The target is a DUF3055 family protein from Radiobacillus. The binding site spans several strands and their adjoining loops, with hydrophobic side chains such as Ile18, Val37, Ile47, Leu49, Leu51 and Phe56 alongside polar ones such as Lys22, Asn54 and Arg55.

Target sequence: MEANEMGKSFLEDKHIQIPARKVSFKGKYYRYDLLVVEEKEEDGNRIVLDLNGNRFTHMKLEDVEKEGFLEHALQLTEIEAEDIKPFLREILS

The starting design, an 84-residue minibinder, meets the target through its N-terminal loop and first two helices.

Starting sequence: NSSIISAALAPLIRLASKLNVNSDKIQNKIMRLVKEVLELIEEEGDEGELELTINVTYSDKDSPEERAEKFLDAFEEALERRRQ

The two are predicted to dock like this:
């Protein structure tokens, strides 16, 4: 991706591919479509984008178990959060 | 769909990763643009080979949020040009 500013370009312009995983699954109640992007593999941190909603969040496996985290970070109901947890545990492992 | 690689998504993801303040407005726009890029890739059958030229001008007085908004506006314009 190249950004120009009134005919100017960066002195260094590198095309970077980012490892991303598009995952679709059916929970007990709904279908979920996520884009999961690795930020720093050493940290285990990911960016999780909810393609059916309008939110994304930084997330580690340990965050999934924090009470209220998924509801707040992705603006999910309690039912949706419980529905998605088993899949997130597998995805983030 | 187990893996997606897209050069066009990288700037949006990088912006998402760097923002300390995720206002609803900025988050909504990032998500919308991500979805539009994904749709365009599927329509063209070109997984991750989409290229965009983004024209953006910043002021020294721009806050990080203002720079993010300006970049997202420019990204949207680039997508519009690509589709037309």
């Amino acid at each position: 991706m190249e950004a120009n500013e009134m005919g100017k370009s960066f002195l260094e312009d590198k095309h970077i591919q980012i490892p991303a995983r598009k995952v679709s699954f059916k929970g007990k109640y709904y279908r979920y479509d996520l884009l999961v992007v690795e930020e720093k593999e050493e940290d285990g941190n990911r960016i999780v984008l909810d393609l059916n909603g309008n939110r994304f969040t930084h997330m580690k496996l340990e965050d999934v178990e924090k009470e209220g985290f998924l509801e707040h970070a992705l603006q999910l109901t309690e039912i949706e959060a419980e529905d998605i947890k088993p899949f997130l545990r597998e995805i983030l492992s | 769909n187990s893996s997606i690689i897209s050069a066009a998504l990288a700037p949006l993801i990088r912006l998402a990763s760097k923002l300390n303040v995720n206002s609803d407005k900025i988050q909504n726009k990032i998500m919308r643009l991500v979805k539009e890029v994904l749709e365009l890739i599927e329509e063209e059958g070109d997984e991750g080979e989409l290229e965009l030229t983004i024209n953006v001008t910043y002021s020294d007085k721009d806050s990080p949020e203002e720079r993010a908004e300006k970049f997202l506006d420019a990204f949207e314009e680039a997508l519009e040009r690509r589709r037309q």

All structures here are computer models, and every effect on binding is predicted from them rather than measured. Each variant is built on and compared with the incumbent, the best design so far. Replacements always refer to the binder.

The first variant combines K35L and N55V. Lys35, in helix 2, rests against target Leu51 and hydrogen-bonds to Asn54 and the backbone of Leu51 and Gly53; the binder's Asn55 has no steady contact. The pair is predicted to impair binding severely. Leu35 still touches target Leu51, but a hydrocarbon side chain cannot donate hydrogen bonds, which probably accounts for some of the loss.

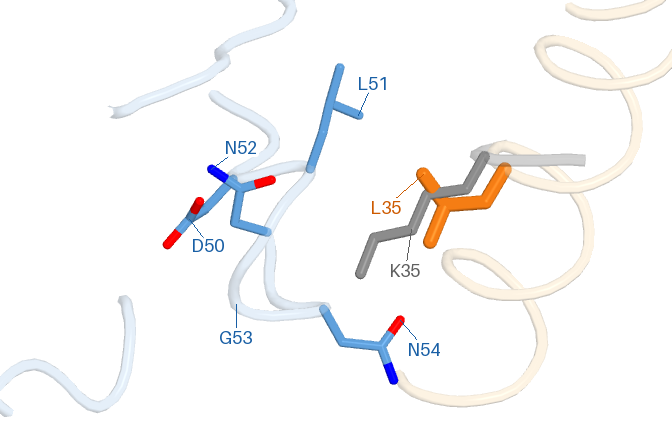
K35L beside target Leu51, Gly53 and Asn54, with the old side chain gray, the new one orange and target residues blue. The close-ups each come from a single predicted structure, whose polar contacts are dashed; some don't hold up in repeat predictions, and the text doesn't count them.

Next come I4A, in the N-terminal loop where Ile4 leans on target Lys22, and F75L, in helix 3 away from the interface. This variant is expected to be a much weaker binder. Ala4 makes no lasting contact, and the pose shifts. Lost packing at position 4 could be responsible, as could a disturbance of the binder's own fold by Leu75.

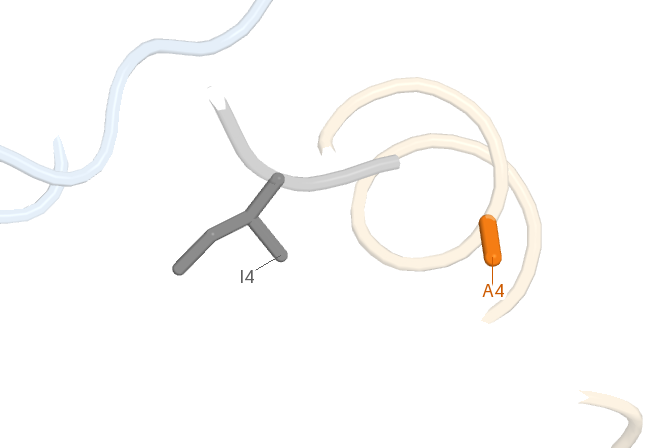
I4A, with the old binder superimposed on the new pose.

S3D replaces a serine that grazes target Ala20 and Arg21, while Q27Y replaces a helix 2 glutamine that lies against target Arg55 and Phe56 and hydrogen-bonds to the Phe56 backbone. Together they are predicted to diminish binding sharply. Asp3 loses touch with the target. Tyr27 keeps the packing without the hydrogen bond, and binder Asn28 loses its bond to target Arg55. The ring may crowd this polar spot, outweighing new contacts from binder Ser17 to target Ile47 and His58.

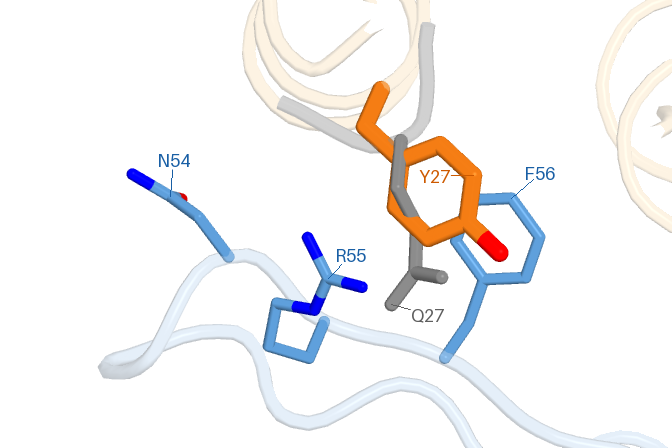
Q27Y with target Asn54, Arg55 and Phe56.

A16F enlarges a helix 1 alanine that touches target Phe56, and L52M alters a loop residue with no steady contact. The combination is predicted to be strongly deleterious. Yet Phe16 reaches target Ile47 as well as Phe56, so the contacts alone do not explain the result. A rigid aromatic ring may be too bulky here.

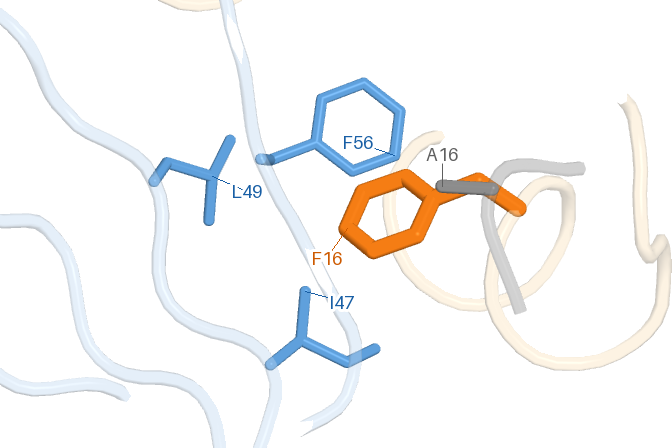
A16F with target Ile47, Leu49 and Phe56.

E51D and L52A fall in a binder loop where Glu51 only brushes target His15 and Leu52 has no regular partner. The effect is predicted to be neutral. Asp51 loses that touch, Ala52 picks it up, and binder Ala7 settles against His15. Such peripheral exchanges seem to matter little.

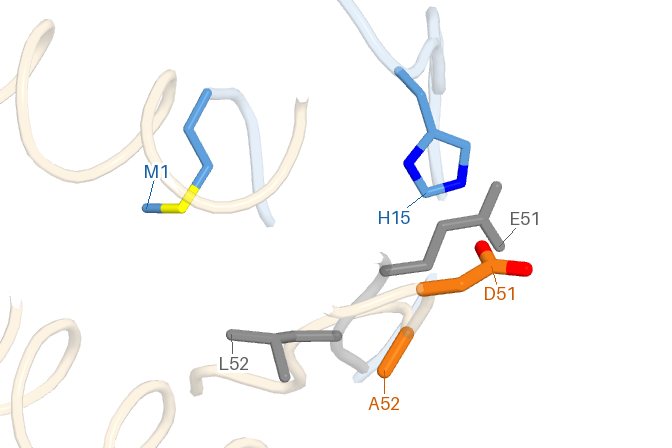
L52A and E51D with target Met1 and His15.

Q27N shortens the glutamine beside target Arg55 and Phe56, and E42F replaces a helix 2 glutamate that forms a salt bridge with target Lys22. This pair is predicted to weaken binding greatly. Phe42 meets Lys22 but cannot pair with its charge, and Asn27 touches only Phe56. Binder Asn28 and Met31 also lose their hold on target Arg55, so the damage could come from either location.

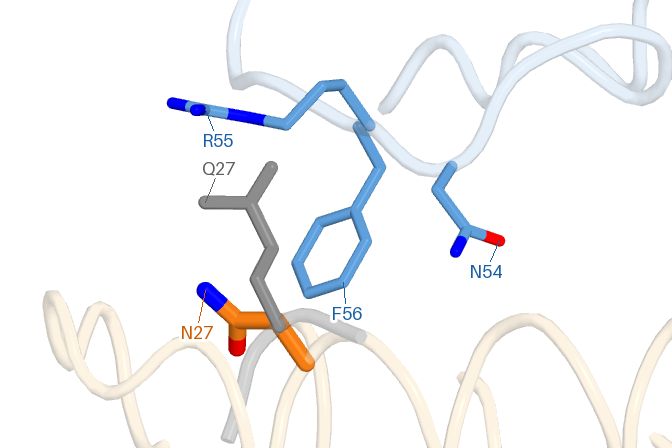
Q27N with target Asn54, Arg55 and Phe56.

S6P changes an N-terminal loop residue without a steady contact, and Q27K puts lysine in place of the same glutamine. The variant is predicted to improve binding and becomes the incumbent. Lys27 lies on target Phe56 without the backbone hydrogen bond, so that bond appears dispensable. The link from binder Asn28 to target Arg55, lost with tyrosine and asparagine, survives. Binder Ser17 gains a backbone hydrogen bond to target His58, while Ile13 leaves target Ile18. A long, flexible side chain may suit position 27, or proline may stiffen the loop helpfully.

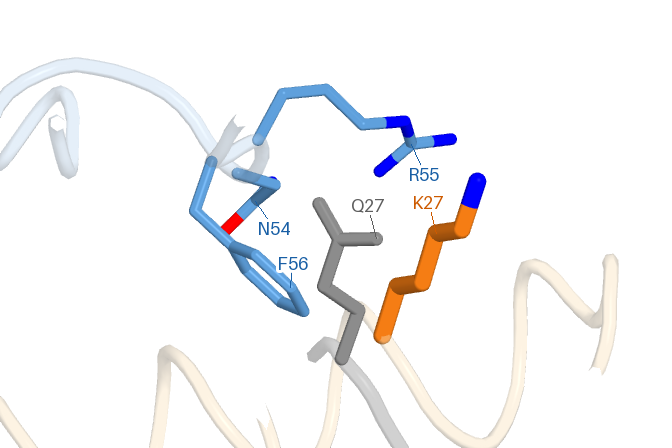
Q27K with target Asn54, Arg55 and Phe56.

L19K replaces a loop leucine that skims target Phe56, and L38A trims a helix 2 leucine resting on target Leu51. The result is expected to be a far weaker binder. No reliable pose emerges, so new contacts cannot be described. Removing hydrophobic bulk from two edges of the interface is a plausible cause.

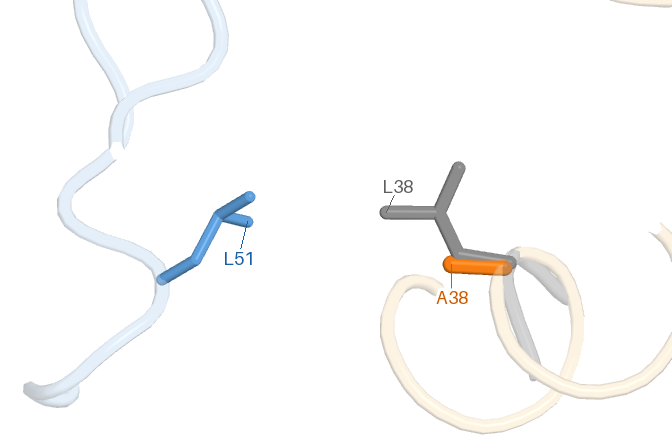
L38A near target Leu51, with the variant superimposed on the earlier design's pose.

In helix 1, A16I replaces the alanine against target Phe56, and K18S replaces a lysine with no steady contact. These changes are predicted to boost binding, and both carry forward. Ile16 touches target Ile47 and Phe56 in a shifted pose. Binder Val34 takes over from Ile13 against target Leu49, and Ser17 loses its bond to target His58. Phenylalanine reached the same partners as Ile16, so the more compact isoleucine may fit better, although the accompanying replacements differ too.

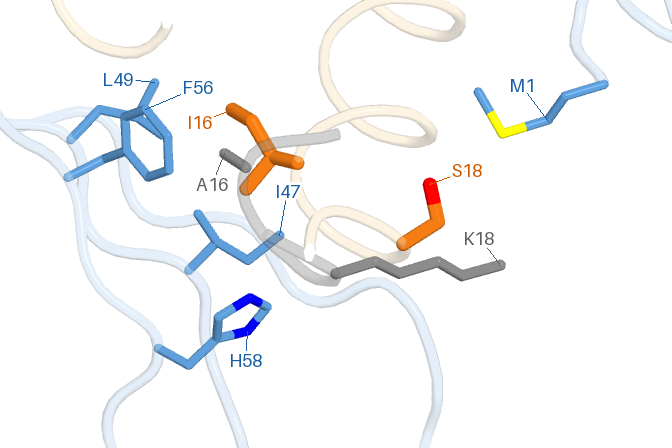
A16I and K18S with target residues including Ile47, Leu49, Phe56 and His58.

In this incumbent, Ser3 shares a backbone hydrogen bond with target Ala20, and Arg14 forms a salt bridge with target Asp13. Replacing them through S3F and R14N is predicted to leave binding about the same. The pose shifts: Phe3 keeps the bond and nestles against target Ala20, Arg21, Lys22 and Leu35, with binder Ile5 also reaching Leu35. Asn14 only grazes target Ile18. Added packing may offset the lost salt bridge.

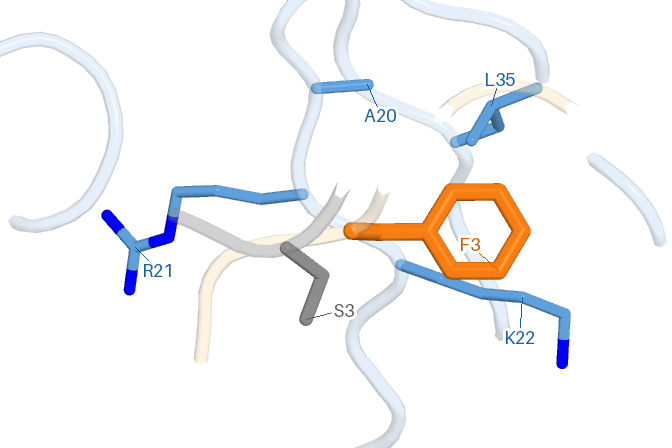
S3F with target Ala20, Arg21, Lys22 and Leu35.

N1S changes the terminal residue, which has no regular partner, and I4Y replaces an isoleucine now lying against target Gln17. The pair is predicted to strengthen binding and gives a new incumbent. Ser1 stays free, while Tyr4 spreads across target Gln17, Ile18 and Pro19. Aromatic rings often pack well against proline, making tyrosine the likelier contributor, though it is not tested alone.

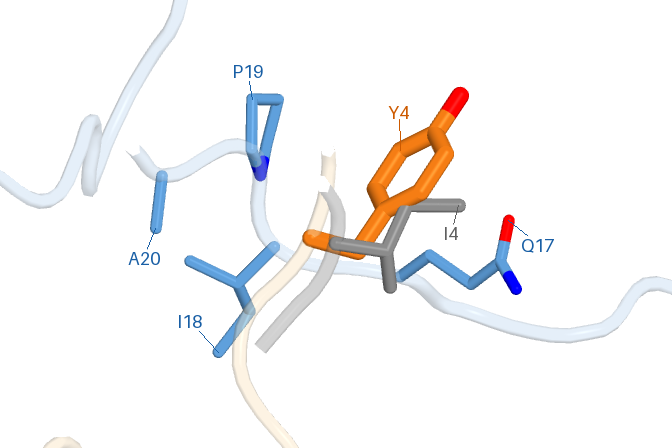
I4Y with target Gln17, Ile18, Pro19 and Ala20.

L50V and E51D shorten two binder loop residues that make no sustained contact. They are predicted to be neutral. Neither new side chain engages the target, which fits the lack of change.

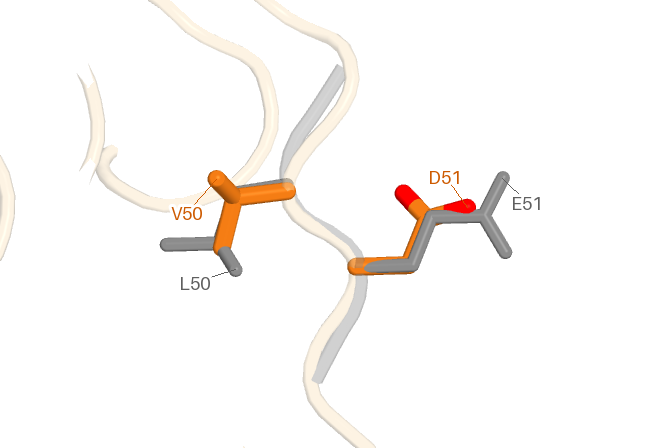
L50V and E51D, with the old binder superimposed on the new pose.

P11A, in helix 1, and I54V, in a loop, also replace residues without steady target contacts. This variant is predicted to impair binding heavily. Val54 brushes target Leu11 in a shifted pose. Binder Ala10 and Ile13 gain contacts with target Ile18 and Leu49 respectively, while Ile5 leaves target Val37 and Lys27 leaves target Arg55, which it touches in the incumbent. The original residues may help shape the binder and so position its contacts indirectly.

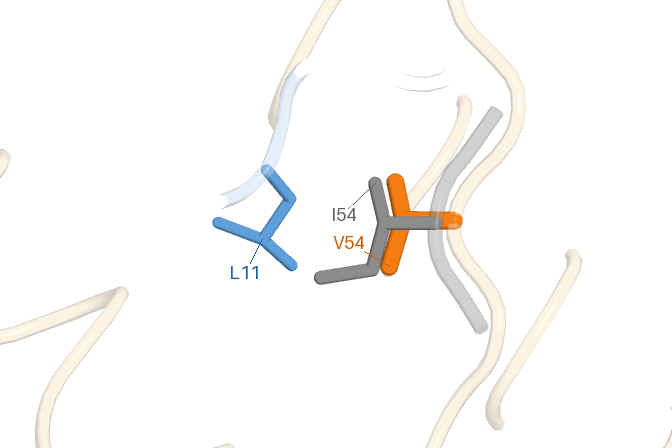
I54V near target Leu11, with the old binder superimposed on the new pose.

E49R reverses a charge and E51D shortens an acidic side chain, both at loop positions clear of the target. Binding is predicted to be essentially unchanged. The new residues also stay clear, so charge at position 49 seems unimportant.

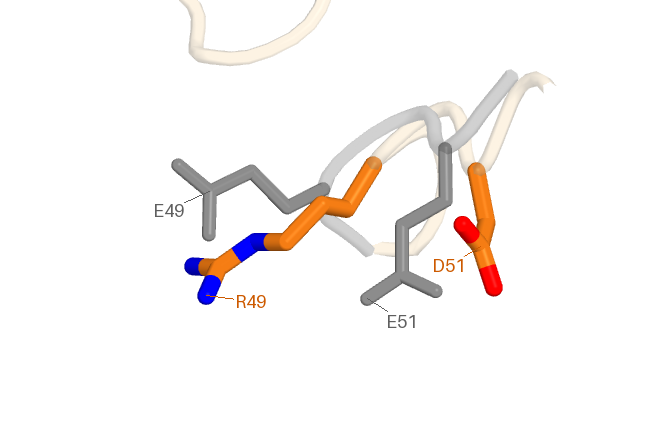
E49R and E51D on the binder.

S2A replaces a serine that lightly touches target Ala20, Arg21 and Lys22. It comes with M31L, at a helix 2 methionine lying across target Leu49, Leu51, Asn54, Arg55 and Phe56. The pair is predicted to diminish binding. Ala2 has no steady contact, Leu31 misses target Leu51 and Phe56, and binder Lys27 slips off target Arg55. Shorter, branched leucine probably cannot cover the surface that flexible methionine spans.

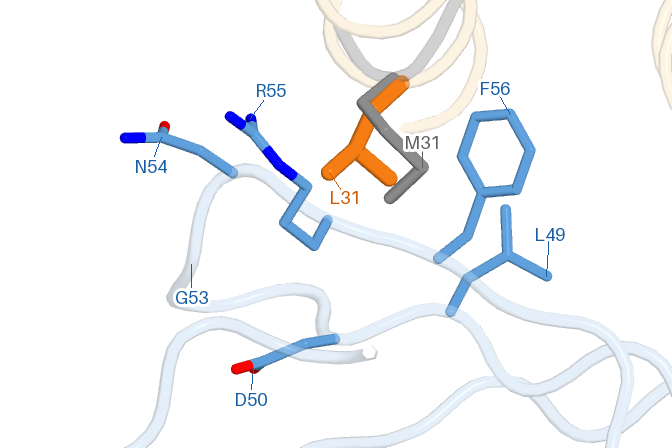
M31L with target residues including Leu49, Asn54, Arg55 and Phe56, with the old binder superimposed on the new pose.

S2M and S3V replace that same lightly touching serine and its neighbor, whose backbone bonds to target Ala20. Their effect is predicted to be neutral. Met2 rests on target Lys22, binder Lys27 again leaves target Arg55, and Val3 keeps the hydrogen bond, as a main-chain interaction can despite a different side chain.

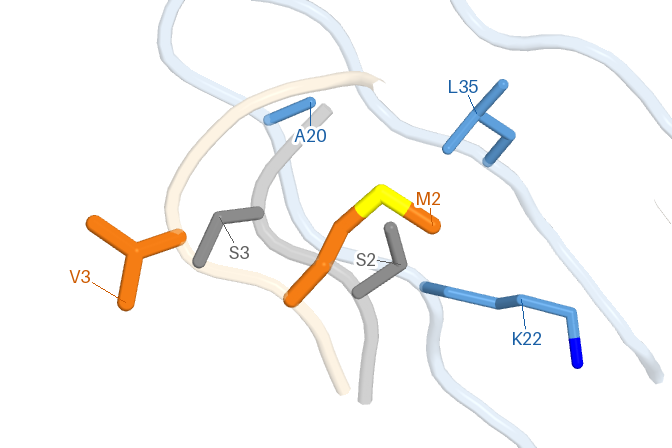
S2M and S3V with target Ala20, Lys22 and Leu35.

The best design overall carries N1S, I4Y, S6P, A16I, K18S and Q27K. It is expected to be a much stronger binder than the starting design, and its interface is modelled with confidence.

Final sequence: SSSYIPAALAPLIRLISSLNVNSDKIKNKIMRLVKEVLELIEEEGDEGELELTINVTYSDKDSPEERAEKFLDAFEEALERRRQ

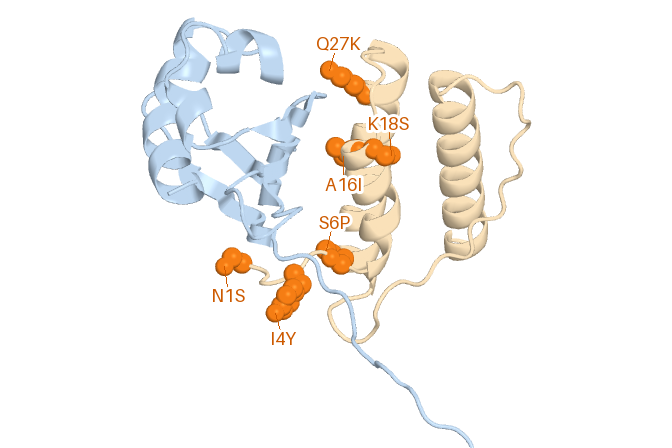
The final complex, with the target pale blue, the binder pale orange and side chains that differ from the start as orange spheres.

For this target, the predictions favor hydrophobic coverage of Ile47, Leu49, Leu51 and Phe56. On the binder, that means flexible Met31 at the center, medium-sized Ile16, and support from Ile30, Val34 and Leu38. Polar contacts border this patch: binder Lys35 donates hydrogen bonds to the target backbone at Leu51 and Gly53, while Asp24 and Asn28 hold target Arg55, with long, flexible Lys27 alongside. In the binder's N-terminal loop, the favored arrangement has an aromatic residue at position 4 against target Gln17 through Pro19, backbone bonds from positions 3 and 5 to target Ala20 and Ile18, and Ile5 joining Ile13 against target Val37.

Because replacements come in pairs, cautions about single positions remain inferences. The predictions argue against aromatic bulk at binder positions 16 and 27, asparagine at 27, alanine at 4 or 38, leucine at 31 or 35, and losing the acidic residue at 42. Positions 49 to 51 appear tolerant, but residues off the interface are not always free to change, as Pro11 and Ile54 suggest.